The target is an ImmA/IrrE family metallo-endopeptidase from Micrococcaceae.

Target sequence: MTGPPSGLQRNTPKTYRRTRPDMYNPFTHAEALGLRVVLKDPGHGDDGWYDHQNRTIWLRPGMTYRAQRSTLAHEIVHHQYGDEPTHDPVWHAKREARCNRIAAHRLLKDVDPNDTAGITDMAEWCRIYDVLPWVITTHLERQASVA

Starting minibinder sequence: MSEVAKVFERVFGGNPGMKRLHKKLVKAGFTEDEAYFLLLLFAPKAAAAIKKGEEYDDELIEEFKRRKARR

The two are predicted to dock like this:
């Protein structure tokens, strides 16, 4: 899967904030998968949408980098599972939960809690790993479920 | 209610040991949200401490103090 985190400038679009070199970069990942990423309003208050037919991910314009990064990681999972629109709300909820679990794992997999230098709250985790709160809460729920 | 508190309640709302540890962490000087966050993040360790019994609570609390002090 992943390409290197962006510290390298060759042929990389300049529209998004760079991810730290030691962290999962969903923009590089989307590029490696041959996906187009566009700033376009999905509608209905949604932050992102995977257009299965055109292999294109829409990200709502005006989001922070943190929101773009988190949302793109989620939409990549829809692509990888070949998700198409569904009218079944139970199936939809299960797919959303799966996408969140996989995205949160990717966004946080290279983080060792013992190396976080005493970070004791969620807001600091969001700032340091540049993710939305749902990424952190998804991770915490997974950690708690193994206890 | 904060997002971390919602997760704690969903996962540990029926767990007296975790609620006891949260209360002790707050008494020891952690904010409520710090205490929720740490118990969720280190849930396997907290669960192991609960299995040992209440007299071992202070050992876990001191470990969390040491982690916070490393900042």
């Amino acid at each position: 899967m992943t390409g290197p985190p962006s510290g390298l400038q060759r042929n990389t679009p300049k529209t998004y904030r760079r991810t730290r070199p030691d962290m999962y970069n969903p923009f590089t990942h989307a590029e490696a998968l041959g996906l187009r990423v566009v700033l376009k309003d999905p509608g209905h208050g949604d932050d992102g949408w995977y257009d299965h037919q055109n292999r294109t991910i829409w990200l709502r314009p005006g989001m922070t980098y943190r929101a773009q990064r988190s949302t793109l990681a989620h939409e990549i999972v829809h692509h990888q599972y070949g998700d198409e629109p569904t009218h079944d709300p139970v199936w939809h909820a299960k797919r959303e939960a799966r996408c969140n679990r996989i995205a949160a794992h990717r966004l946080l997999k290279d983080v060792d809690p013992n190396d976080t230098a005493g970070i004791t709250d969620m807001a600091e985790w969001c700032r340091i790993y540049d993710v939305l709160p749902w990424v952190i809460t998804t991770h915490l729920e997974r950690q708690a479920s193994v206890a | 209610m904060s997002e971390v508190a919602k997760v704690f309640e969903r996962v540990f709302g029926g767990n007296p040991g975790m609620k006891r540890l949260h209360k002790k962490l707050v008494k020891a000087g952690f904010t409520e949200d710090e205490a929720y966050f740490l118990l969720l993040l280190f849930a396997p360790k907290a669960a192991a401490a609960i299995k040992k019994g209440e007299e071992y609570d202070d050992e876990l609390i001191e470990e969390f103090k040491r982690r916070k002090a490393r900042r």

Every structure and outcome described here was predicted by a model, and none was measured experimentally.

The first mutant carried p.Ala47Pro and p.Arg70Asp, and with both in place it was predicted to bind worse than the starting design, which remained the reference. Binder Ala47, in helix 3, had rested against target Ala147, while binder Arg70, in helix 4, had grazed target Asn114 and Ala117. Neither replacement held a lasting contact, although binder Pro44 picked up target Gln143. Proline can distort a helix, but its effect could not be separated from that of the charge reversal.

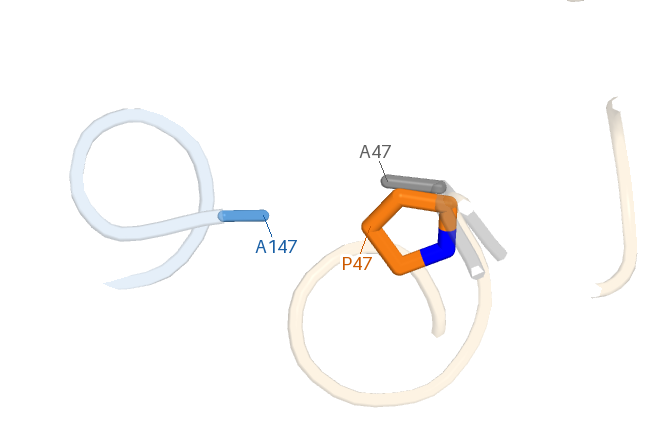
Binder p.Ala47Pro beside target Ala147, with the old side chain in gray, the new one in orange and the target in blue. Throughout, dashed lines are the polar contacts of just the one model drawn; a bond that most other predictions lack is treated as absent in the text.

Following p.Ala47Val and p.Arg67Lys, the complex was modelled as more stable. Binder Val47 kept the contact with target Ala147. In helix 4, where the arginine had only brushed target Asn114 and Gly118, binder Lys67 hydrogen-bonded to Asn114 and lay against Ala117. Binder Arg71 also reached target Ile119. Either the larger nonpolar group or the better-seated helix could have helped, and both substitutions went forward in the new reference.

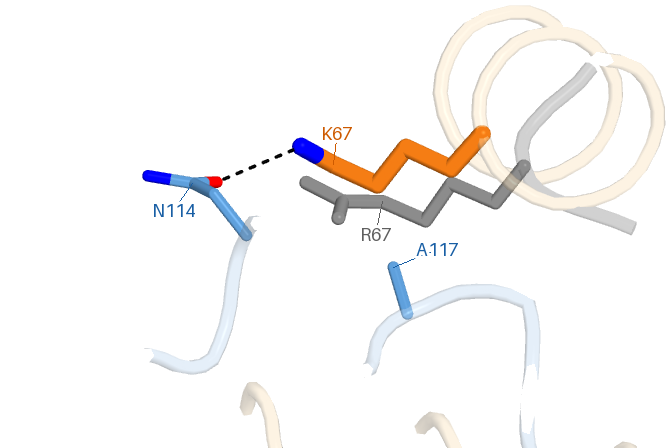
Binder p.Arg67Lys with target Asn114 and Ala117.

The substitution p.Leu38Met was predicted to leave binding about unchanged and was not kept. Leucine and methionine at this helix 3 position both leaned on target Thr120, which suggested that a branched or an unbranched hydrophobic side chain could cover the threonine equally well.

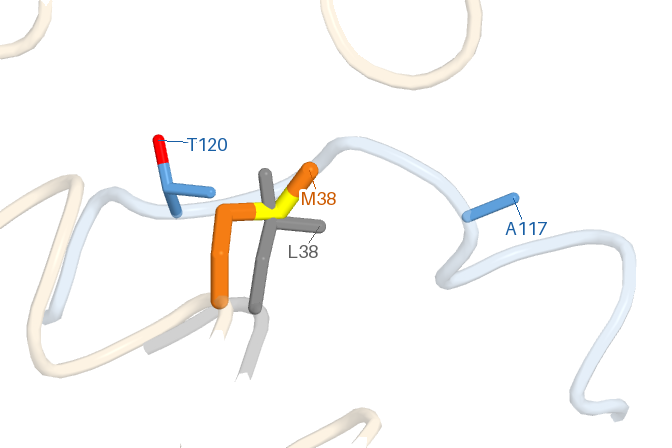
Binder p.Leu38Met near target Ala117 and Thr120.

With p.Leu41Ala, the binder was expected to bind less tightly, so the reference stood. Binder Leu41 had extended from helix 3 onto target Trp125 and Leu140. Alanine reached neither, showing only a backbone hydrogen bond to target Gln143. Binder Phe37 also traded target Ile136 for Asp121, and binder Arg71 lost target Ile119. The hydrogen bond apparently could not repay the loss of hydrophobic packing.

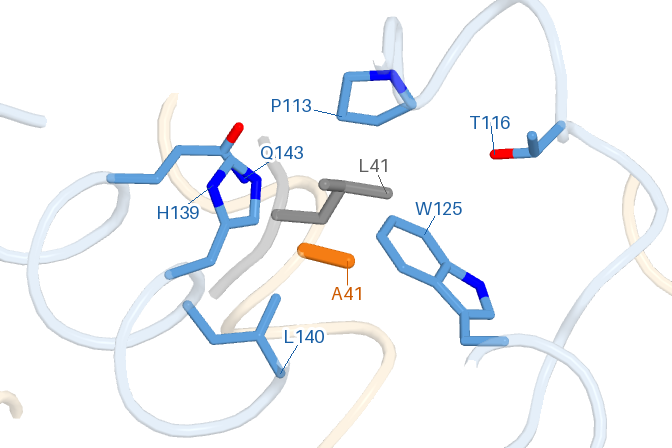
Binder p.Leu41Ala among target Trp125, His139, Leu140 and Gln143.

Relative to the reference, p.Phe12Leu with p.Pro44Val was computed to strongly disfavor complex formation, and the pair was dropped. Binder Phe12, in helix 1, had covered target Ala144, and binder Pro44, in helix 3, had met target Ala147. The mutant could not be placed reliably on the target, leaving no new contacts to interpret. Either substitution might have spoiled the fit around the target's C-terminal end.

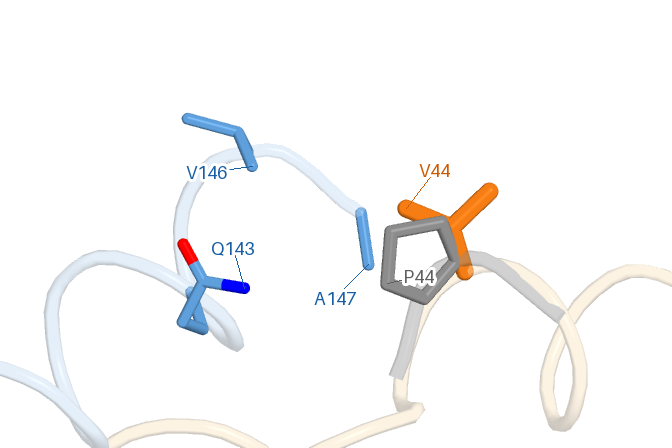
Binder p.Pro44Val, laid onto the reference pose, with target Gln143, Val146 and Ala147.

With p.Leu40Trp in place, predicted binding was far worse, and the leucine was retained. That helix 3 residue had sat against target Leu140, whereas the tryptophan mutant had no trustworthy binding orientation. Both side chains are hydrophobic, so the likely difficulty was shape, with a broad, rigid indole occupying space suited to leucine.

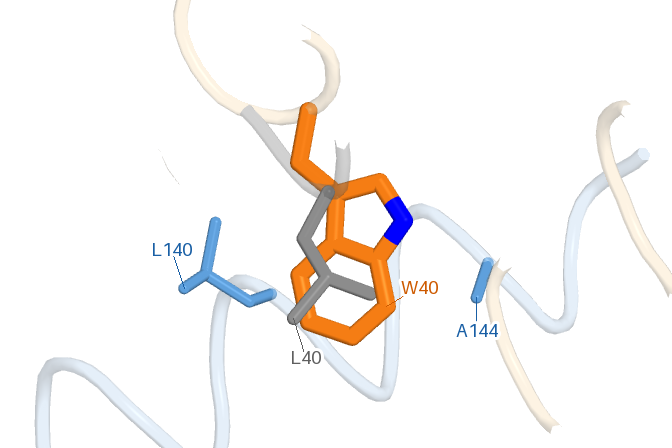
Binder p.Leu40Trp beside target Leu140 and Ala144.

Following p.Val7Lys in helix 1, the modelled complex was much less stable, and the mutant was set aside. Lysine still touched target Thr137 and Glu141, as valine had, but the binder moved. Its Val4, Phe37 and Phe42 gained target Thr137, Asp121 and Thr120, respectively, while its Val47 left target Ala147 and its Arg71 left target Gly118 and Ile119. Despite the nearby glutamate, this site seemed to prefer a compact nonpolar group to a long, charged one.

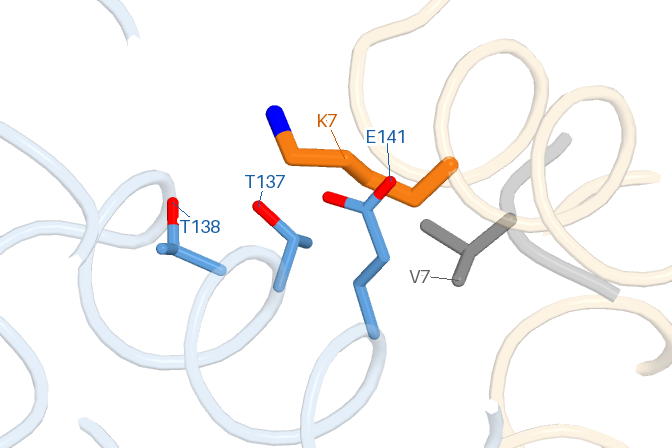
Binder p.Val7Lys with target Thr137, Thr138 and Glu141.

In the calculations, p.Phe37Ser was predicted to weaken binding severely, and it went no further. From helix 3, binder Phe37 had spanned target Thr120, Trp125, Ile136 and Leu140. With serine, no dependable arrangement of the two proteins emerged. A small hydroxyl-bearing side chain presumably left bare the largely hydrophobic patch that the ring had covered.

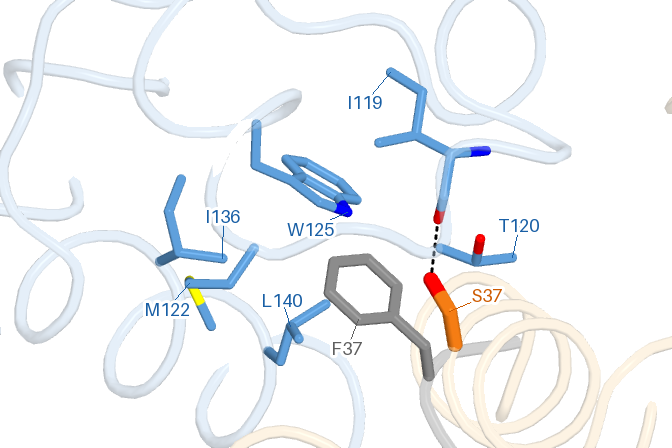
Binder p.Phe37Ser among target Thr120, Met122, Trp125, Ile136 and Leu140.

With p.Ala43Tyr, the binder was expected to bind far less tightly, leaving the reference unchanged. Binder Ala43 had faced target Ala144, and the position of the tyrosine mutant on the target was uncertain. Opposed alanines let helices approach closely, so there was probably no room for an aromatic ring at this point on helix 3.

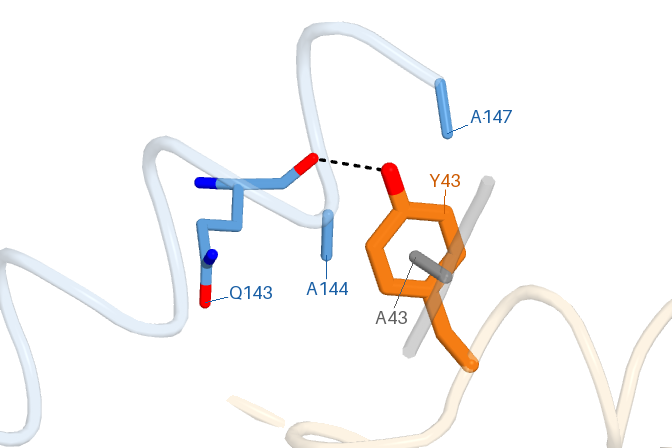
Binder p.Ala43Tyr near target Gln143, Ala144 and Ala147.

Compared with the reference, p.Lys68Phe seemed in the model to disfavor complex formation and was not adopted. Binder Lys68, in helix 4, had only skimmed target Gly118. Phenylalanine made similarly glancing contact with target Pro113, Gly118 and Thr120, while binder Arg71 came away from target Gly118 and Ile119. The ring may have unsettled the binder's tail without finding anywhere to bury itself.

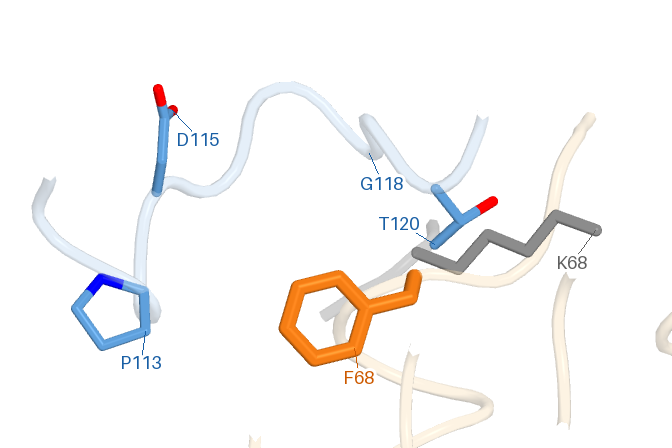
Binder p.Lys68Phe with target Pro113, Asp115, Gly118 and Thr120.

With p.Val11Tyr in place, the binder was predicted to bind better, and this mutant became the reference. The valine in helix 1 had contacted target Glu141 and Ala144, and tyrosine kept both while extending to Ser145. Binder Ala43 lost its contact with target Ala144, but the ring's wider coverage of the target helix appeared to outweigh that loss.

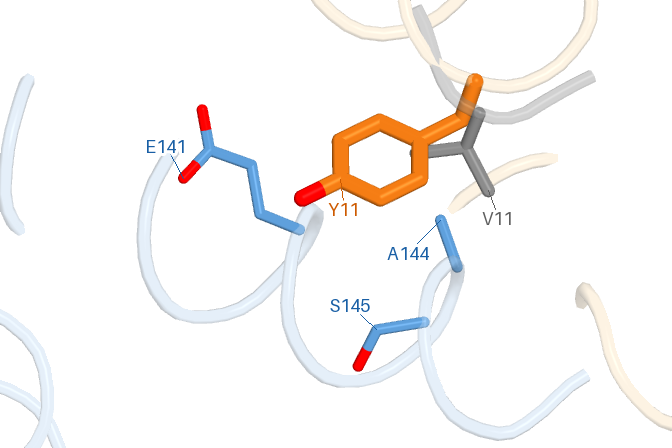
Binder p.Val11Tyr beside target Glu141, Ala144 and Ser145.

Following p.Arg10Gln and p.Pro44Ser, the computed complex was about equally stable, and neither substitution was kept. The salt bridge from binder Arg10, in helix 1, to target Glu141 gave way to a faint touch. Binder Ser44 merely brushed target Val146 and Ala147, where proline had rested on the latter, and binder Val47 also lost target Ala147. These contacts perhaps contributed little, although the paired substitutions could have offset each other.

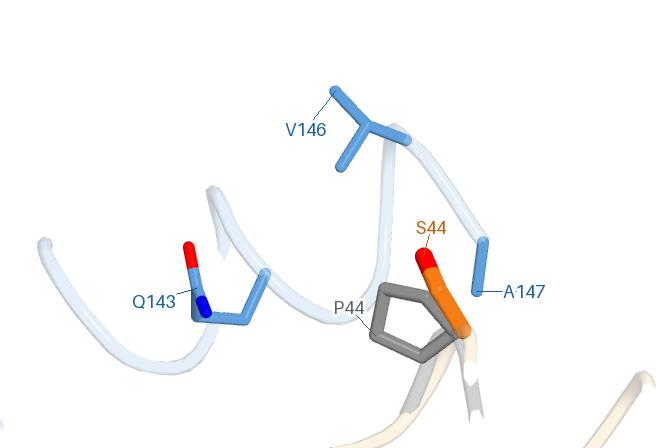
Binder p.Pro44Ser near target Gln143, Val146 and Ala147.

The combination of p.Leu40Arg and p.Lys67Leu was predicted to weaken binding greatly and was discarded. In the reference, binder Leu40 lay against target Leu140 and binder Lys67 against target Ala117, but the mutant gave no credible complex. A charge at a hydrophobic contact was the natural suspect, given the earlier sensitivity of position 40 to tryptophan, though neither substitution was tested alone.

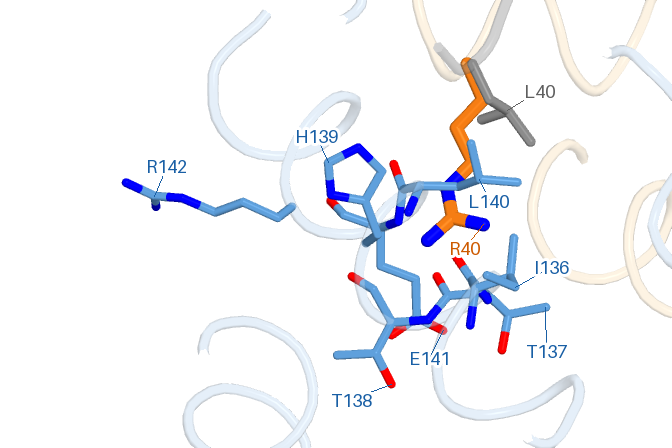
Binder p.Leu40Arg, laid onto the reference pose, with target residues Ile136 through Arg142.

With p.Lys67Tyr, the binder was expected to bind more tightly, and the mutant took over as the reference. Where lysine had rested on target Ala117, tyrosine lay across Ala117, Gly118 and Thr120 and hydrogen-bonded to the backbone of target Thr116. Binder Lys68 gained target Thr120, binder Val4 moved from target Leu140 to Met122, and binder Phe37 lost target Ile136. Small residues leave a loop's backbone accessible, which probably suited a flat ring tipped with a hydroxyl.

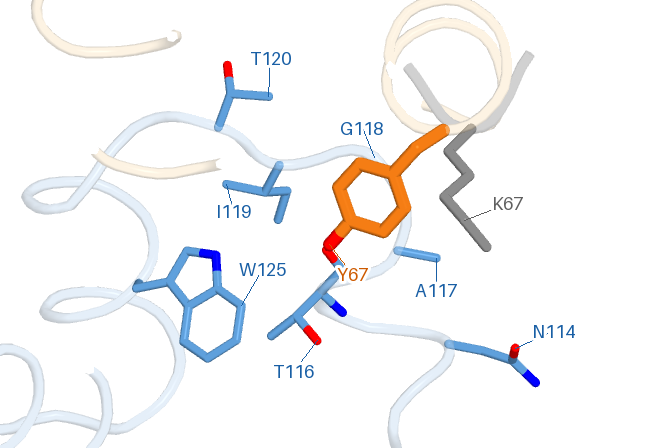
Binder p.Lys67Tyr with target Thr116, Ala117, Gly118 and Thr120.

Relative to that reference, p.Glu3Asp with p.Lys68Gln left predicted complex formation essentially unaffected, and the pair was not carried forward. Binder Glu3, in helix 1, had leaned on target Met122, whereas aspartate grazed Pro133 and Thr137. Binder Gln68 only skimmed target Gly118 and Thr120, loosening the lysine's contact with Thr120. Binder Val4 and Phe37 lost target Met122, Phe37 regained target Ile136, and binder Glu34 lost its hydrogen bond to target Thr120. The contacts did not explain why so much rearrangement mattered so little.

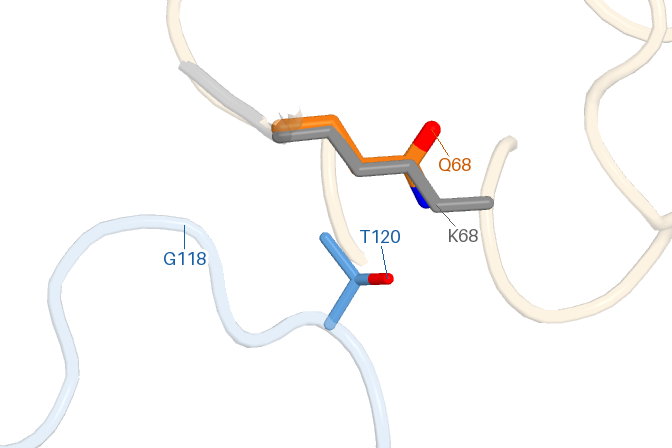
Binder p.Lys68Gln beside target Gly118 and Thr120.

With p.Lys68Arg in place, the binder was modelled as binding about the same, so lysine stayed. Arginine met target Thr120 just as lysine had, consistent with one long, flexible, positively charged side chain standing in for another.

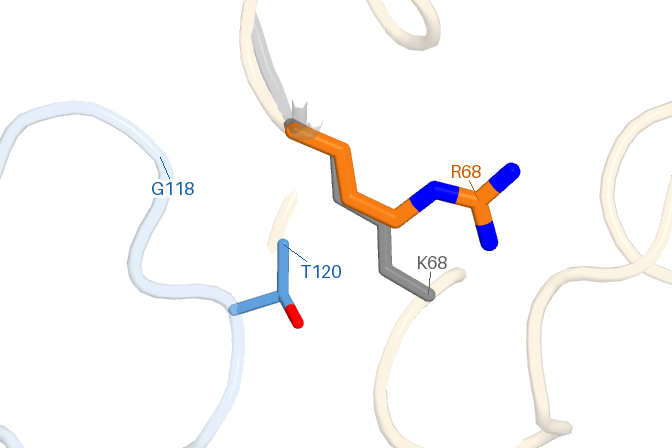
Binder p.Lys68Arg beside target Gly118 and Thr120.

Following p.Pro44Lys, the predicted complex was about as stable as the reference, which was retained. Lysine made only marginal contact with target Ala147, where proline had packed, and binder Tyr67 gained a hydrogen bond to the backbone of target Ile119. Tolerance of both serine and lysine at binder position 44 cast suspicion on p.Phe12Leu in the earlier pairing with p.Pro44Val, though a penalty peculiar to valine remained possible.

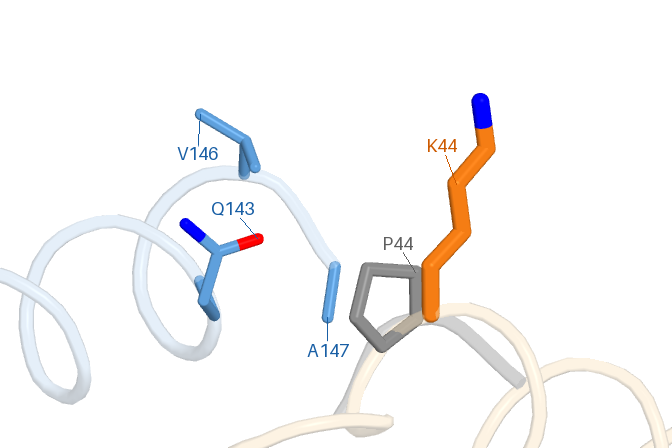
Binder p.Pro44Lys near target Gln143, Val146 and Ala147.

On its own, p.Arg10Phe was computed to leave binding roughly unchanged, and it was not taken up. The salt bridge to target Glu141 disappeared, and phenylalanine found no persistent partner on the target. Together with the glutamine mutant, this suggested a dispensable ion pair, as is common where water competes for the charges.

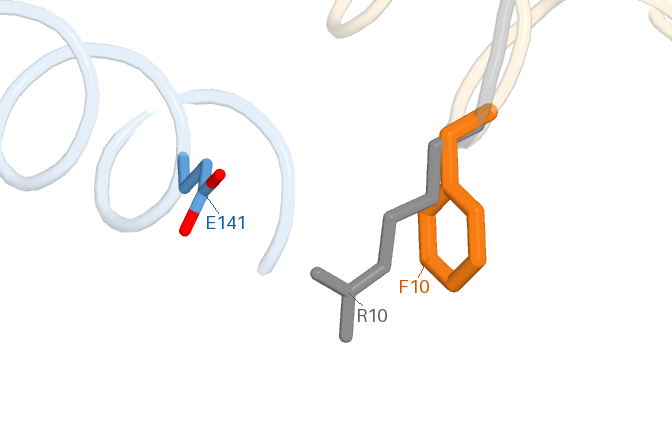
Binder p.Arg10Phe with target Glu141.

With p.Glu34Trp and p.Leu41Glu, both in helix 3, the binder was expected to bind much less tightly, and the reference held. Binder Trp34 gave up the glutamate's hydrogen bond to target Thr120 but lay against Ile119, Thr120 and Trp125. Binder Glu41 abandoned the leucine's packing with target Trp125 and Leu140 for a hydrogen bond to His139 and a backbone hydrogen bond to Gln143. Binder Val4 and Phe37 lost target Met122, and Phe37 also lost target Thr120. As with p.Leu41Ala, polar bonds seemed a poor exchange for hydrophobic cover, although the tryptophan may have shared the blame.

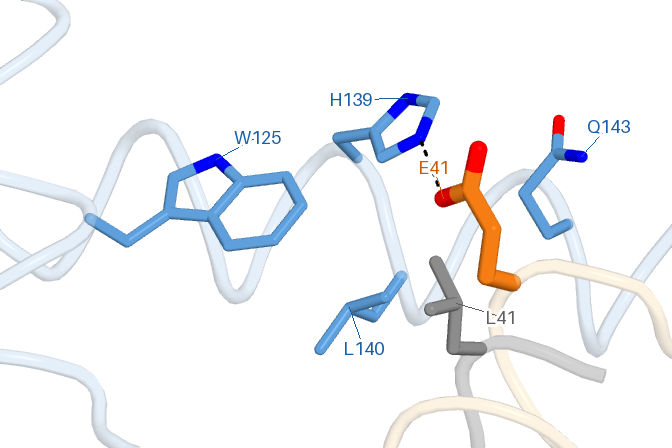
Binder p.Leu41Glu among target Trp125, His139, Leu140 and Gln143.

The best design overall differed from the start by p.Val11Tyr, p.Ala47Val and p.Arg67Tyr, the last reached by way of lysine. It was predicted to bind far better than the starting design, with a confidently modelled interface.

Final minibinder sequence: MSEVAKVFERYFGGNPGMKRLHKKLVKAGFTEDEAYFLLLLFAPKAVAAIKKGEEYDDELIEEFKRYKARR

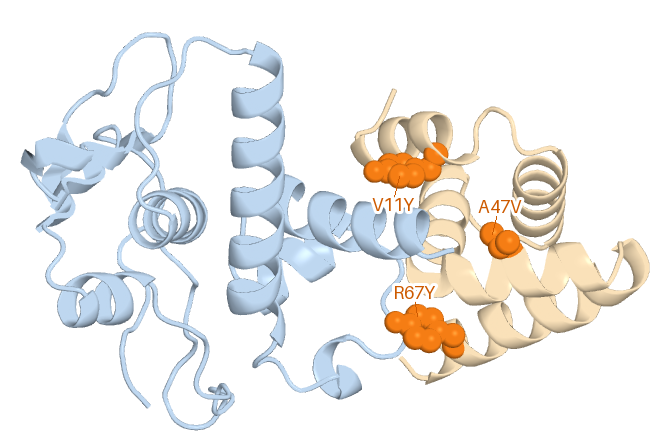
The whole final complex, with the target in pale blue, the binder in pale orange and the side chains that differ from the start as orange spheres.

Taken together, the predictions favored a hydrophobic center on binder helix 3, with Phe37, Leu40 and Leu41 covering the target patch around Trp125 and Leu140. They also favored a tyrosine on each flank, with binder Tyr11 along target Glu141, Ala144 and Ser145, and binder Tyr67 across the target stretch from Thr116 to Thr120. Compact nonpolar residues suited binder positions 7 and 43. Binder Phe12 and Val47 looked worth keeping, although neither position was varied alone.

The models allowed more freedom at binder positions 10 and 44, and accepted leucine or methionine at 38 and long polar side chains at 68. They argued against shrinking binder Phe37 or Leu41, putting large rings at 40, 43 or 68, placing lysine at 7 and, on the evidence of paired substitutions only, bringing charge into the hydrophobic center at 40 or 41.